# Nanobody design against dynein light chain

The target was dynein light chain.

Target sequence: MADKSELNINSNDKVVVKSVDMADEQQEVAIQLAQTSLAKFTTEKDVAANIKKEFDRKYLPNWHCIVGRSFGSYVTHETRQFIYFYVNDTAILLFKTS

Starting nanobody, numbered sequentially along the chain: QVQLQESGGGLVQAGGSLRLSCAGSGRGVSYMPWAWFRQAPGKEREFVSSIQSFPDSTVYRDSVKGRFTIARDNAANAVYLQMNSLKPEDTAVYYCAARRVRTNKVYWGQGTQVTVSS

Folding the sequences together gives this model.
Amino acid sequence: MADKSELNINSNDKVVVKSVDMADEQQEVAIQLAQTSLAKFTTEKDVAANIKKEFDRKYLPNWHCIVGRSFGSYVTHETRQFIYFYVNDTAILLFKTS
Amino acid sequence: QVQLQESGGGLVQAGGSLRLSCAGSGRGVSYMPWAWFRQAPGKEREFVSSIQSFPDSTVYRDSVKGRFTIARDNAANAVYLQMNSLKPEDTAVYYCAARRVRTNKVYWGQGTQVTVSS
């Protein structure tokens, strides 16, 4: 089986950004963290926790992350601090509040 | 648009060392995952090493572990491959690559020749 690092260069993941208000570079970070978290953790809760904690560390609190196959959402977020995207069949919602 | 340029290749004796550099230009290159690949004559291009920043992670092909080290310099928009204890089987054209994960586009450099003589 191909090495996991090839996933970042030769990834077979389908990534689709559905809704976004976020700088391009920060989107790159969010997607990379989601891909690595999905590969590392087996539960959606642990994936969400890892993404949230890493975003808090890098971009300061308070970030929130929801991970699942299907969910509705309606949230208020800080300007330029919101992304909603899929990695394959998994939806990731990530946003910041004060 | 992202452009990558490798440098640092050359001829070296077995057991020697070389340091490859990949200079990148273009928006956001410092946030992208980077990798080195190599291609020996008559062989398919093969993965050597990769680095990403989010989270920080490095990976190596088994045959180069302990001998090669990948490093990133975000201030210089560059990635390096330190190659120690070189063997003739390391002879190849080495390519730098980077992937913009948002678009899934992969950018390649033109390659730098590494030749390891006995």

Nothing here was measured, and every structure and effect on binding is a computed prediction.

## The target's N-terminal loop and neighboring helix

The first mutant, P33V with R99K, was predicted to bind better than the starting design. In CDR1, Pro33 had touched only the target's Gln32, whereas valine also reached Asn8 and Ile9. In CDR3, Lys99 kept arginine's contact with the target's Ile9 and added a hydrogen bond to the Ser11 backbone. The binder's Gln52 and Ser53 gained hydrogen bonds to the target's Thr36 and Gln32, respectively, although its Arg27 lost a salt bridge to Asp24. Either replacement could have driven the gain, and both went into the current lead.

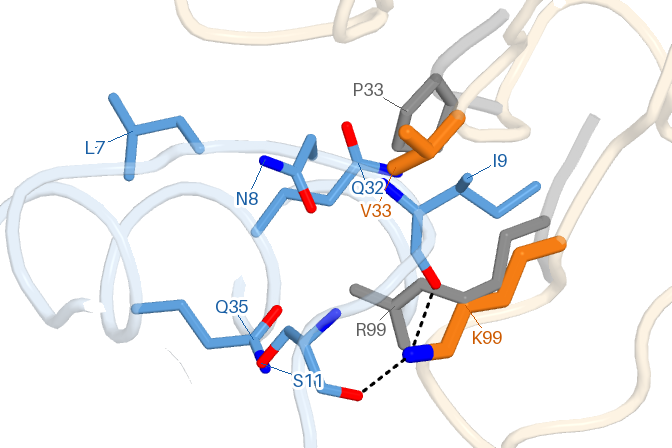
P33V and R99K near the target's Asn8, Ile9, Ser11 and Gln32, with old side chains gray, new ones orange and target residues blue. Each close-up shows one of several predicted models, with close polar atoms joined by dashes; some don't hold up in repeat predictions, and the text doesn't count them.

R27I with R102L gave far weaker predicted binding than the current lead. Arg27 in CDR1 had only grazed the target's Glu25, and isoleucine made no lasting contact. Arg102 in CDR3 had formed salt bridges with the target's Asp24 and Glu28 while lying against Gln27 and Ile31. Leucine kept much of the packing but could not pair with the acids. That loss probably mattered, even though the binder's Arg100 picked up a salt bridge to Glu28.

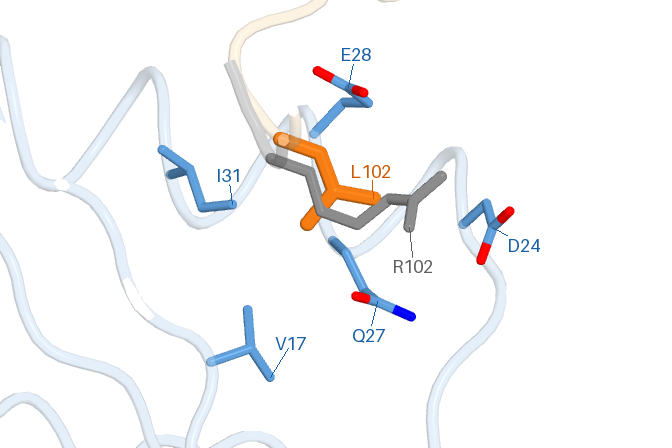
R102L beside the target's Asp24, Gln27, Glu28 and Ile31.

A35S with P55D pushed predicted binding downward. The binder's Ser35 touched the target's Ile9 just as alanine had. In CDR2, however, Pro55 had rested on the target's Leu33 and Thr36, and aspartate held neither. A charged group plausibly suited this partly hydrophobic surface less well than the proline ring.

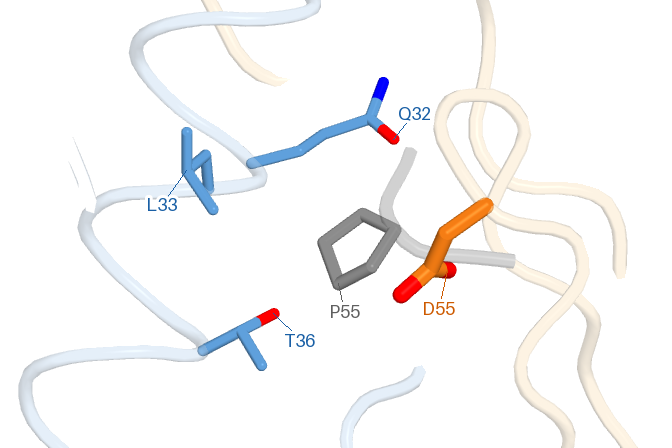
P55D near the target's Gln32, Leu33 and Thr36.

The mutant carrying R27N and R102N underperformed the current lead in the predictions. The binder's position 27 remained marginal. Asn102 hydrogen-bonded to the target's Gln27 and kept the backbone bond to Glu28, but gave up the salt bridges and the contact with Ile31. A short, neutral side chain apparently could not supply arginine's charge and reach.

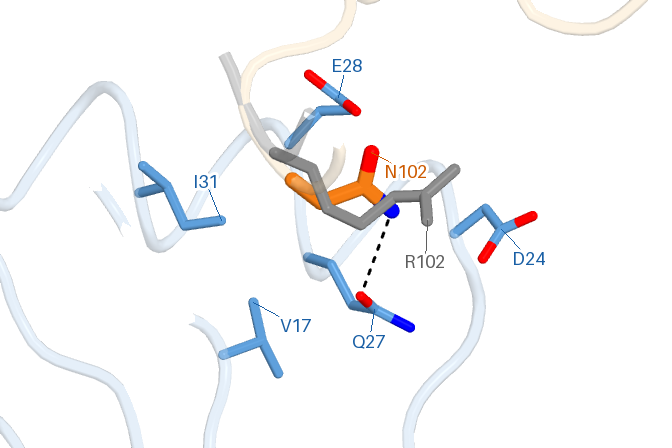
R102N among the target's Asp24, Gln27, Glu28 and Ile31.

## The patch around Val29 and Lys58

With Y31R and F54W, the nanobody was expected to associate less readily than the current lead. Tyr31 in CDR1 had lain across the target's Glu25, Glu28 and Val29. Arginine lost Glu28 and brought a positive charge close to the target's Lys58, a likely source of repulsion. In CDR2, Trp54 covered the same target residues as phenylalanine (Val29, Leu33, Glu54 and Lys58) but lost the backbone hydrogen bond to Gln32.

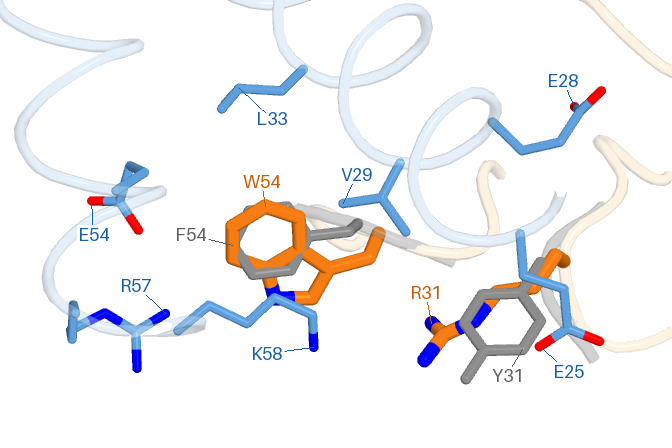
Y31R and F54W around the target's Glu25, Val29, Leu33 and Lys58.

F54V with R100F also performed worse than the current lead in the model. Of the target patch that Phe54 had covered, the smaller valine reached only Val29, and the backbone bond to Gln32 disappeared. In CDR3, Phe100 settled against the target's Glu28, which arginine had merely brushed, but this apparently did not compensate.

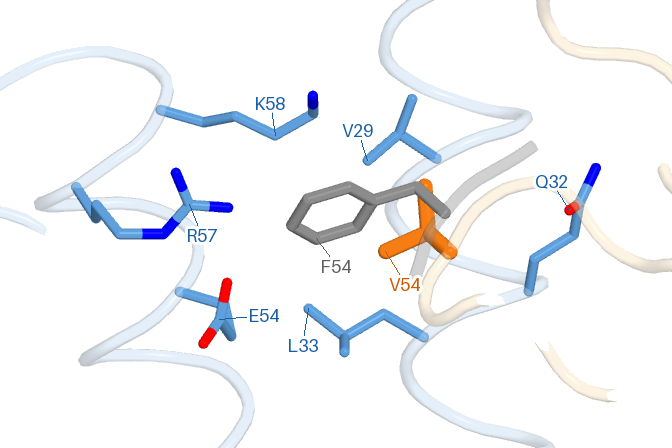
F54V facing the target's Val29, Leu33, Glu54 and Lys58.

V33T with F54W was computed to bind more weakly. The binder's Thr33 traded valine's packing against the target's Asn8, Ile9 and Gln32 for a hydrogen bond to Gln32. Trp54 again lacked the backbone bond to that residue. Every replacement of Phe54 lost this bond, suggesting that phenylalanine was the right size to cover the patch while keeping the backbone in position, though none was tested alone.

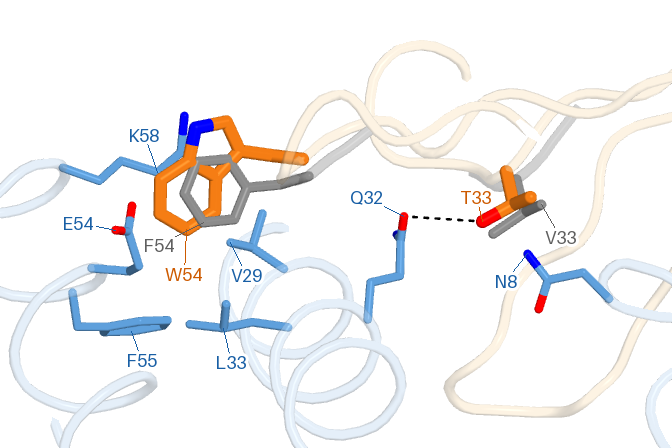
V33T and F54W near the target's Asn8, Val29, Gln32 and Leu33.

## The loop from Leu7 to Ser11

S50I with P55M lowered predicted binding. In CDR2, Ser50 had skimmed the target's Ile9, and isoleucine only skimmed Asn8 instead. Met55 abandoned the target's Leu33 and Thr36 for a faint contact with Glu54. Since aspartate had lost the same packing, the compact shape of proline probably mattered more than hydrophobicity alone.

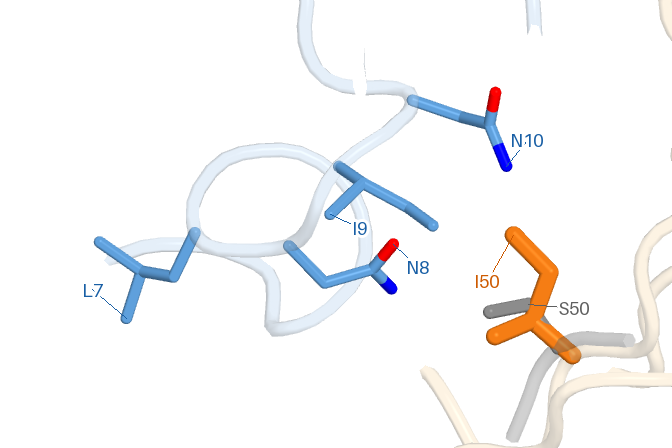
S50I beside the target's Leu7, Asn8, Ile9 and Asn10.

The mutant carrying A35V and S50L roughly matched the current lead in predicted binding and was not kept. The binder's Leu50 now packed against the target's Ile9, but Val35 lost alanine's contact with it, and Val33 slipped off it too. The gains and losses may simply have cancelled.

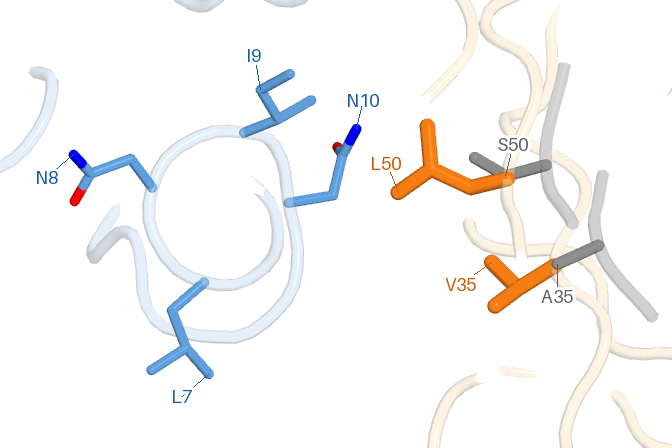
A35V and S50L near the target's Leu7, Asn8 and Ile9.

With M32T and S50H, the modelled nanobody associated less readily. Its His50 packed against the target's Leu7 and Ile9 and hydrogen-bonded to the Ile9 backbone. In CDR1, Thr32 reached the target's Glu28 and Val29, where methionine had only grazed Gln32. However, neighboring Tyr31 lost its hold on Glu25 and Val29 and its backbone bond to Gln32. The new contacts seem to have cost more useful existing ones.

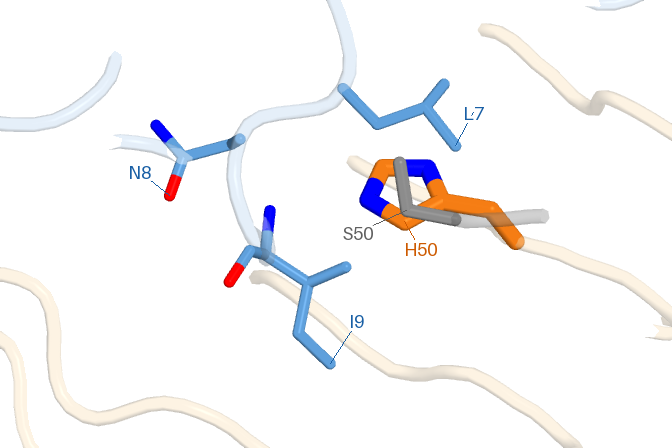
S50H next to the target's Leu7, Asn8 and Ile9.

V59W with K99H performed on par with the current lead in the predictions and was set aside. In CDR2, position 59 shifted from the target's Glu6 to Ser5 and Leu7. His99 still packed against the target's Ile9 but lacked the bond to Ser11, and the binder's Arg102 lost its salt bridge to Glu28. Either those losses were tolerable, or gains such as the tryptophan's packing offset them.

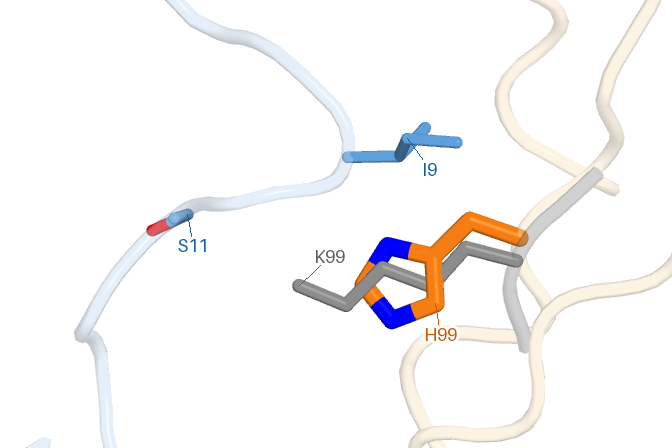
K99H near the target's Ile9 and Ser11.

S53T with K99L was predicted to bind more weakly. Ser53 in CDR2 had hydrogen-bonded to the target's Gln32 through both backbone and side chain, while threonine hardly touched it. The binder's Leu99 kept the contact with the target's Ile9 but had no polar tip to offer Ser11.

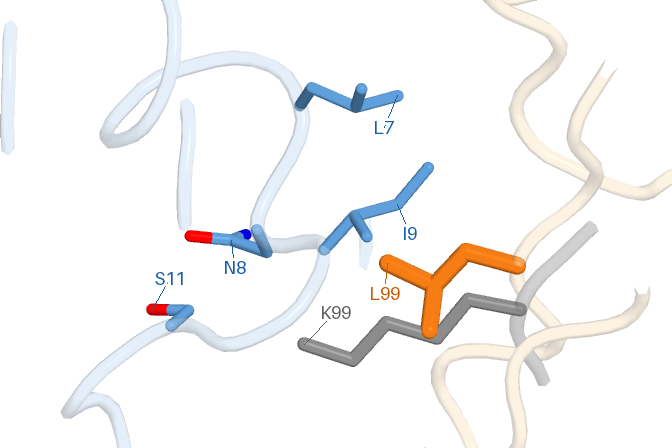
K99L beside the target's Asn8, Ile9 and Ser11.

S53T with K99Q likewise moved predicted binding downward. The binder's Gln99 both packed against the target's Ile9 and hydrogen-bonded to its backbone, yet Thr53 again lost the bonds to Gln32. This made the shared threonine the likelier culprit in both mutants, perhaps because its branched side chain crowded a close backbone approach.

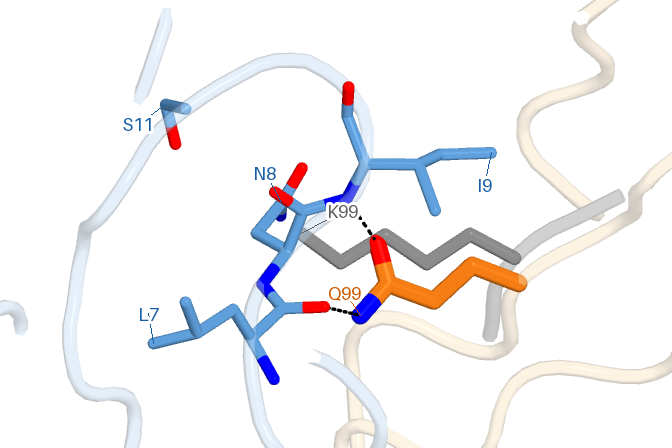
K99Q alongside the target's Asn8, Ile9 and Ser11.

## Gln32, Glu28 and the adjoining N-terminal segment

The mutant carrying S53A and S57V outperformed the current lead in predicted binding and took its place. The binder's Ala53 gave up serine's side-chain bond to the target's Gln32 but kept the backbone bond. Also in CDR2, Val57 lightly touched the target's Thr36, where serine had made no stable contact. These contacts do not clearly explain the gain, but they suggest that smallness mattered more than a hydroxyl at position 53.

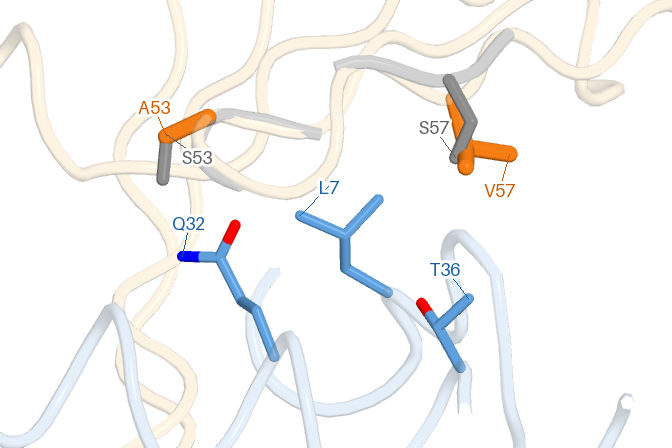
S53A and S57V near the target's Gln32 and Thr36.

With Q52L and V101P, the nanobody was expected to associate less readily than the current lead. Its Leu52 touched the target's Asn8 but could not make glutamine's hydrogen bond to Thr36. In CDR3, Pro101 stayed against the target's Ile31 and Gln32 but lost valine's packing and backbone bond with Glu28, consistent with proline having no backbone NH to donate.

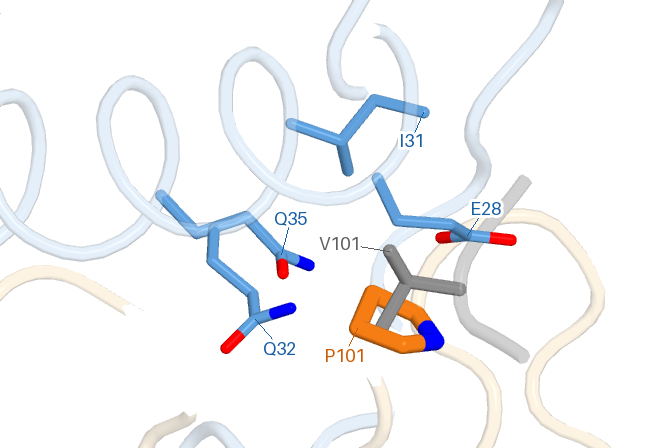
V101P by the target's Glu28, Ile31 and Gln32.

Y31T with S50R performed better in the predictions and became the current lead. The binder's Thr31 covered less of the helix than tyrosine but retained contact with the target's Glu25 and the backbone bond to Gln32. Arg50 packed against the target's Leu7 and hydrogen-bonded to the backbone of Glu6 and Asn8. A long side chain tipped with hydrogen-bond donors suits exposed backbone carbonyls, so arginine may have secured this segment, although its effect was not isolated. The binder's Ala35 also moved from the target's Ile9 to Leu7, and Phe47 gained contact with Glu6.

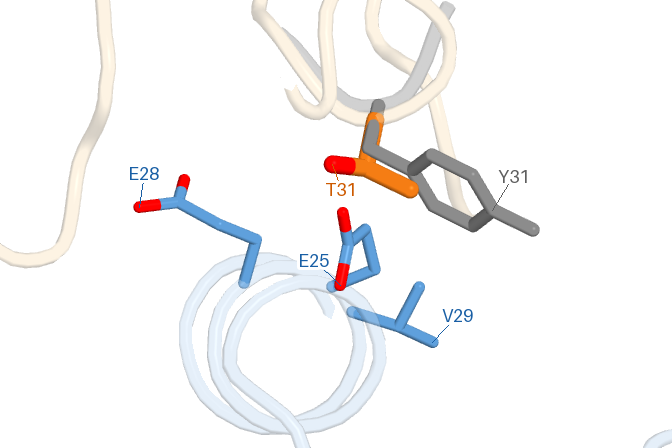
Y31T near the target's Glu25, Glu28 and Val29.

G28P with V101I was computed to bind far more weakly. In CDR1, proline removed glycine's slight contact with the target's Glu25 and may have constrained the loop. The binder's Ile101 kept the backbone bond to the target's Glu28 and the contact with Gln32, but no longer packed against Glu28 or Ile31. Arg50 also lost its bond to the target's Asn8. Even an extra methylene group may have unsettled the fit of CDR3.

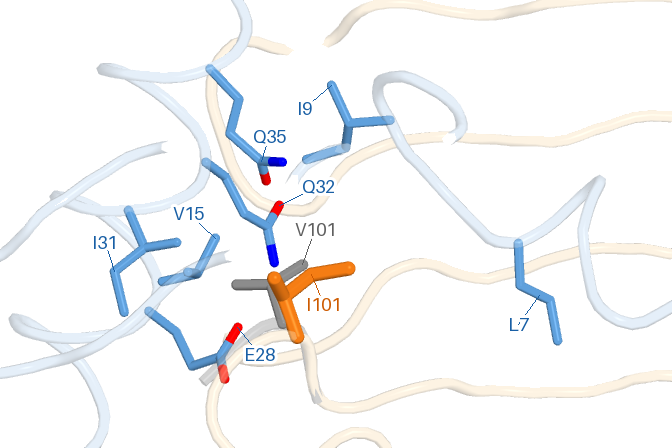
V101I near the target's Glu28, Ile31, Gln32 and Gln35.

V101T with R102Q sent predicted binding sharply downward. Both new CDR3 residues hydrogen-bonded to the target's Glu28, and Gln102 also bonded to the Asp24 backbone. Yet Thr101 lost valine's packing, neither residue held Ile31, and the salt bridges from position 102 were gone. Neutral hydrogen bonds seemed a poor exchange for hydrophobic contact and charge pairing.

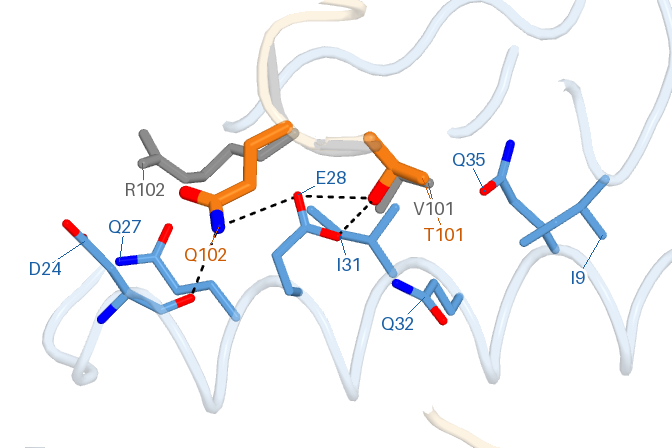
V101T and R102Q around the target's Asp24, Gln27, Glu28 and Ile31.

## The interface as a whole

The best design carried Y31T, P33V, S50R, S53A, S57V and R99K. It was predicted to bind far better than the starting nanobody, with a confidently modelled interface.

Final sequence: QVQLQESGGGLVQAGGSLRLSCAGSGRGVSTMVWAWFRQAPGKEREFVSRIQAFPDVTVYRDSVKGRFTIARDNAANAVYLQMNSLKPEDTAVYYCAAKRVRTNKVYWGQGTQVTVSS

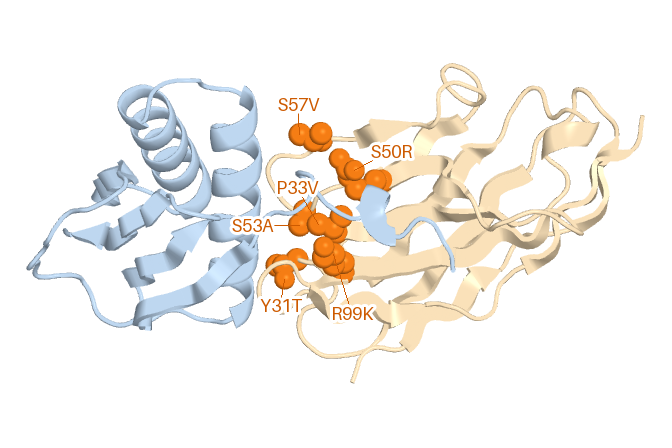
The final complex, with the target pale blue, the binder pale orange and the side chains that differ from the start as orange spheres.

Because replacements came in pairs, preferences at single positions remained inferences. Along the target's helix, the predictions favored a long, positive side chain at binder position 102 to pair with Asp24 and Glu28, and valine at 101 to pack against Ile31 and Gln32. They also favored preserving the backbone bonds to the target's Gln32 from binder positions 31, 53 and 54, with a small residue at 53. The binder's Phe54 and Pro55 suited the patch around the target's Val29, Leu33 and Thr36, with Gln52 bonding to Thr36.

On the target's N-terminal segment, the predictions favored Arg50 to engage the backbone, Val33 against Ile9, and Lys99, which finally lay against Leu7 and bonded to Asn8. The binder's Ala35, Phe37, Ala97 and Val106 supplied further nonpolar packing around Leu7.

The predictions argued against neutralizing binder position 102, resizing 54 or 101, making 33 or 101 polar, branching 53, replacing Pro55, or placing arginine at 31 near the target's Lys58.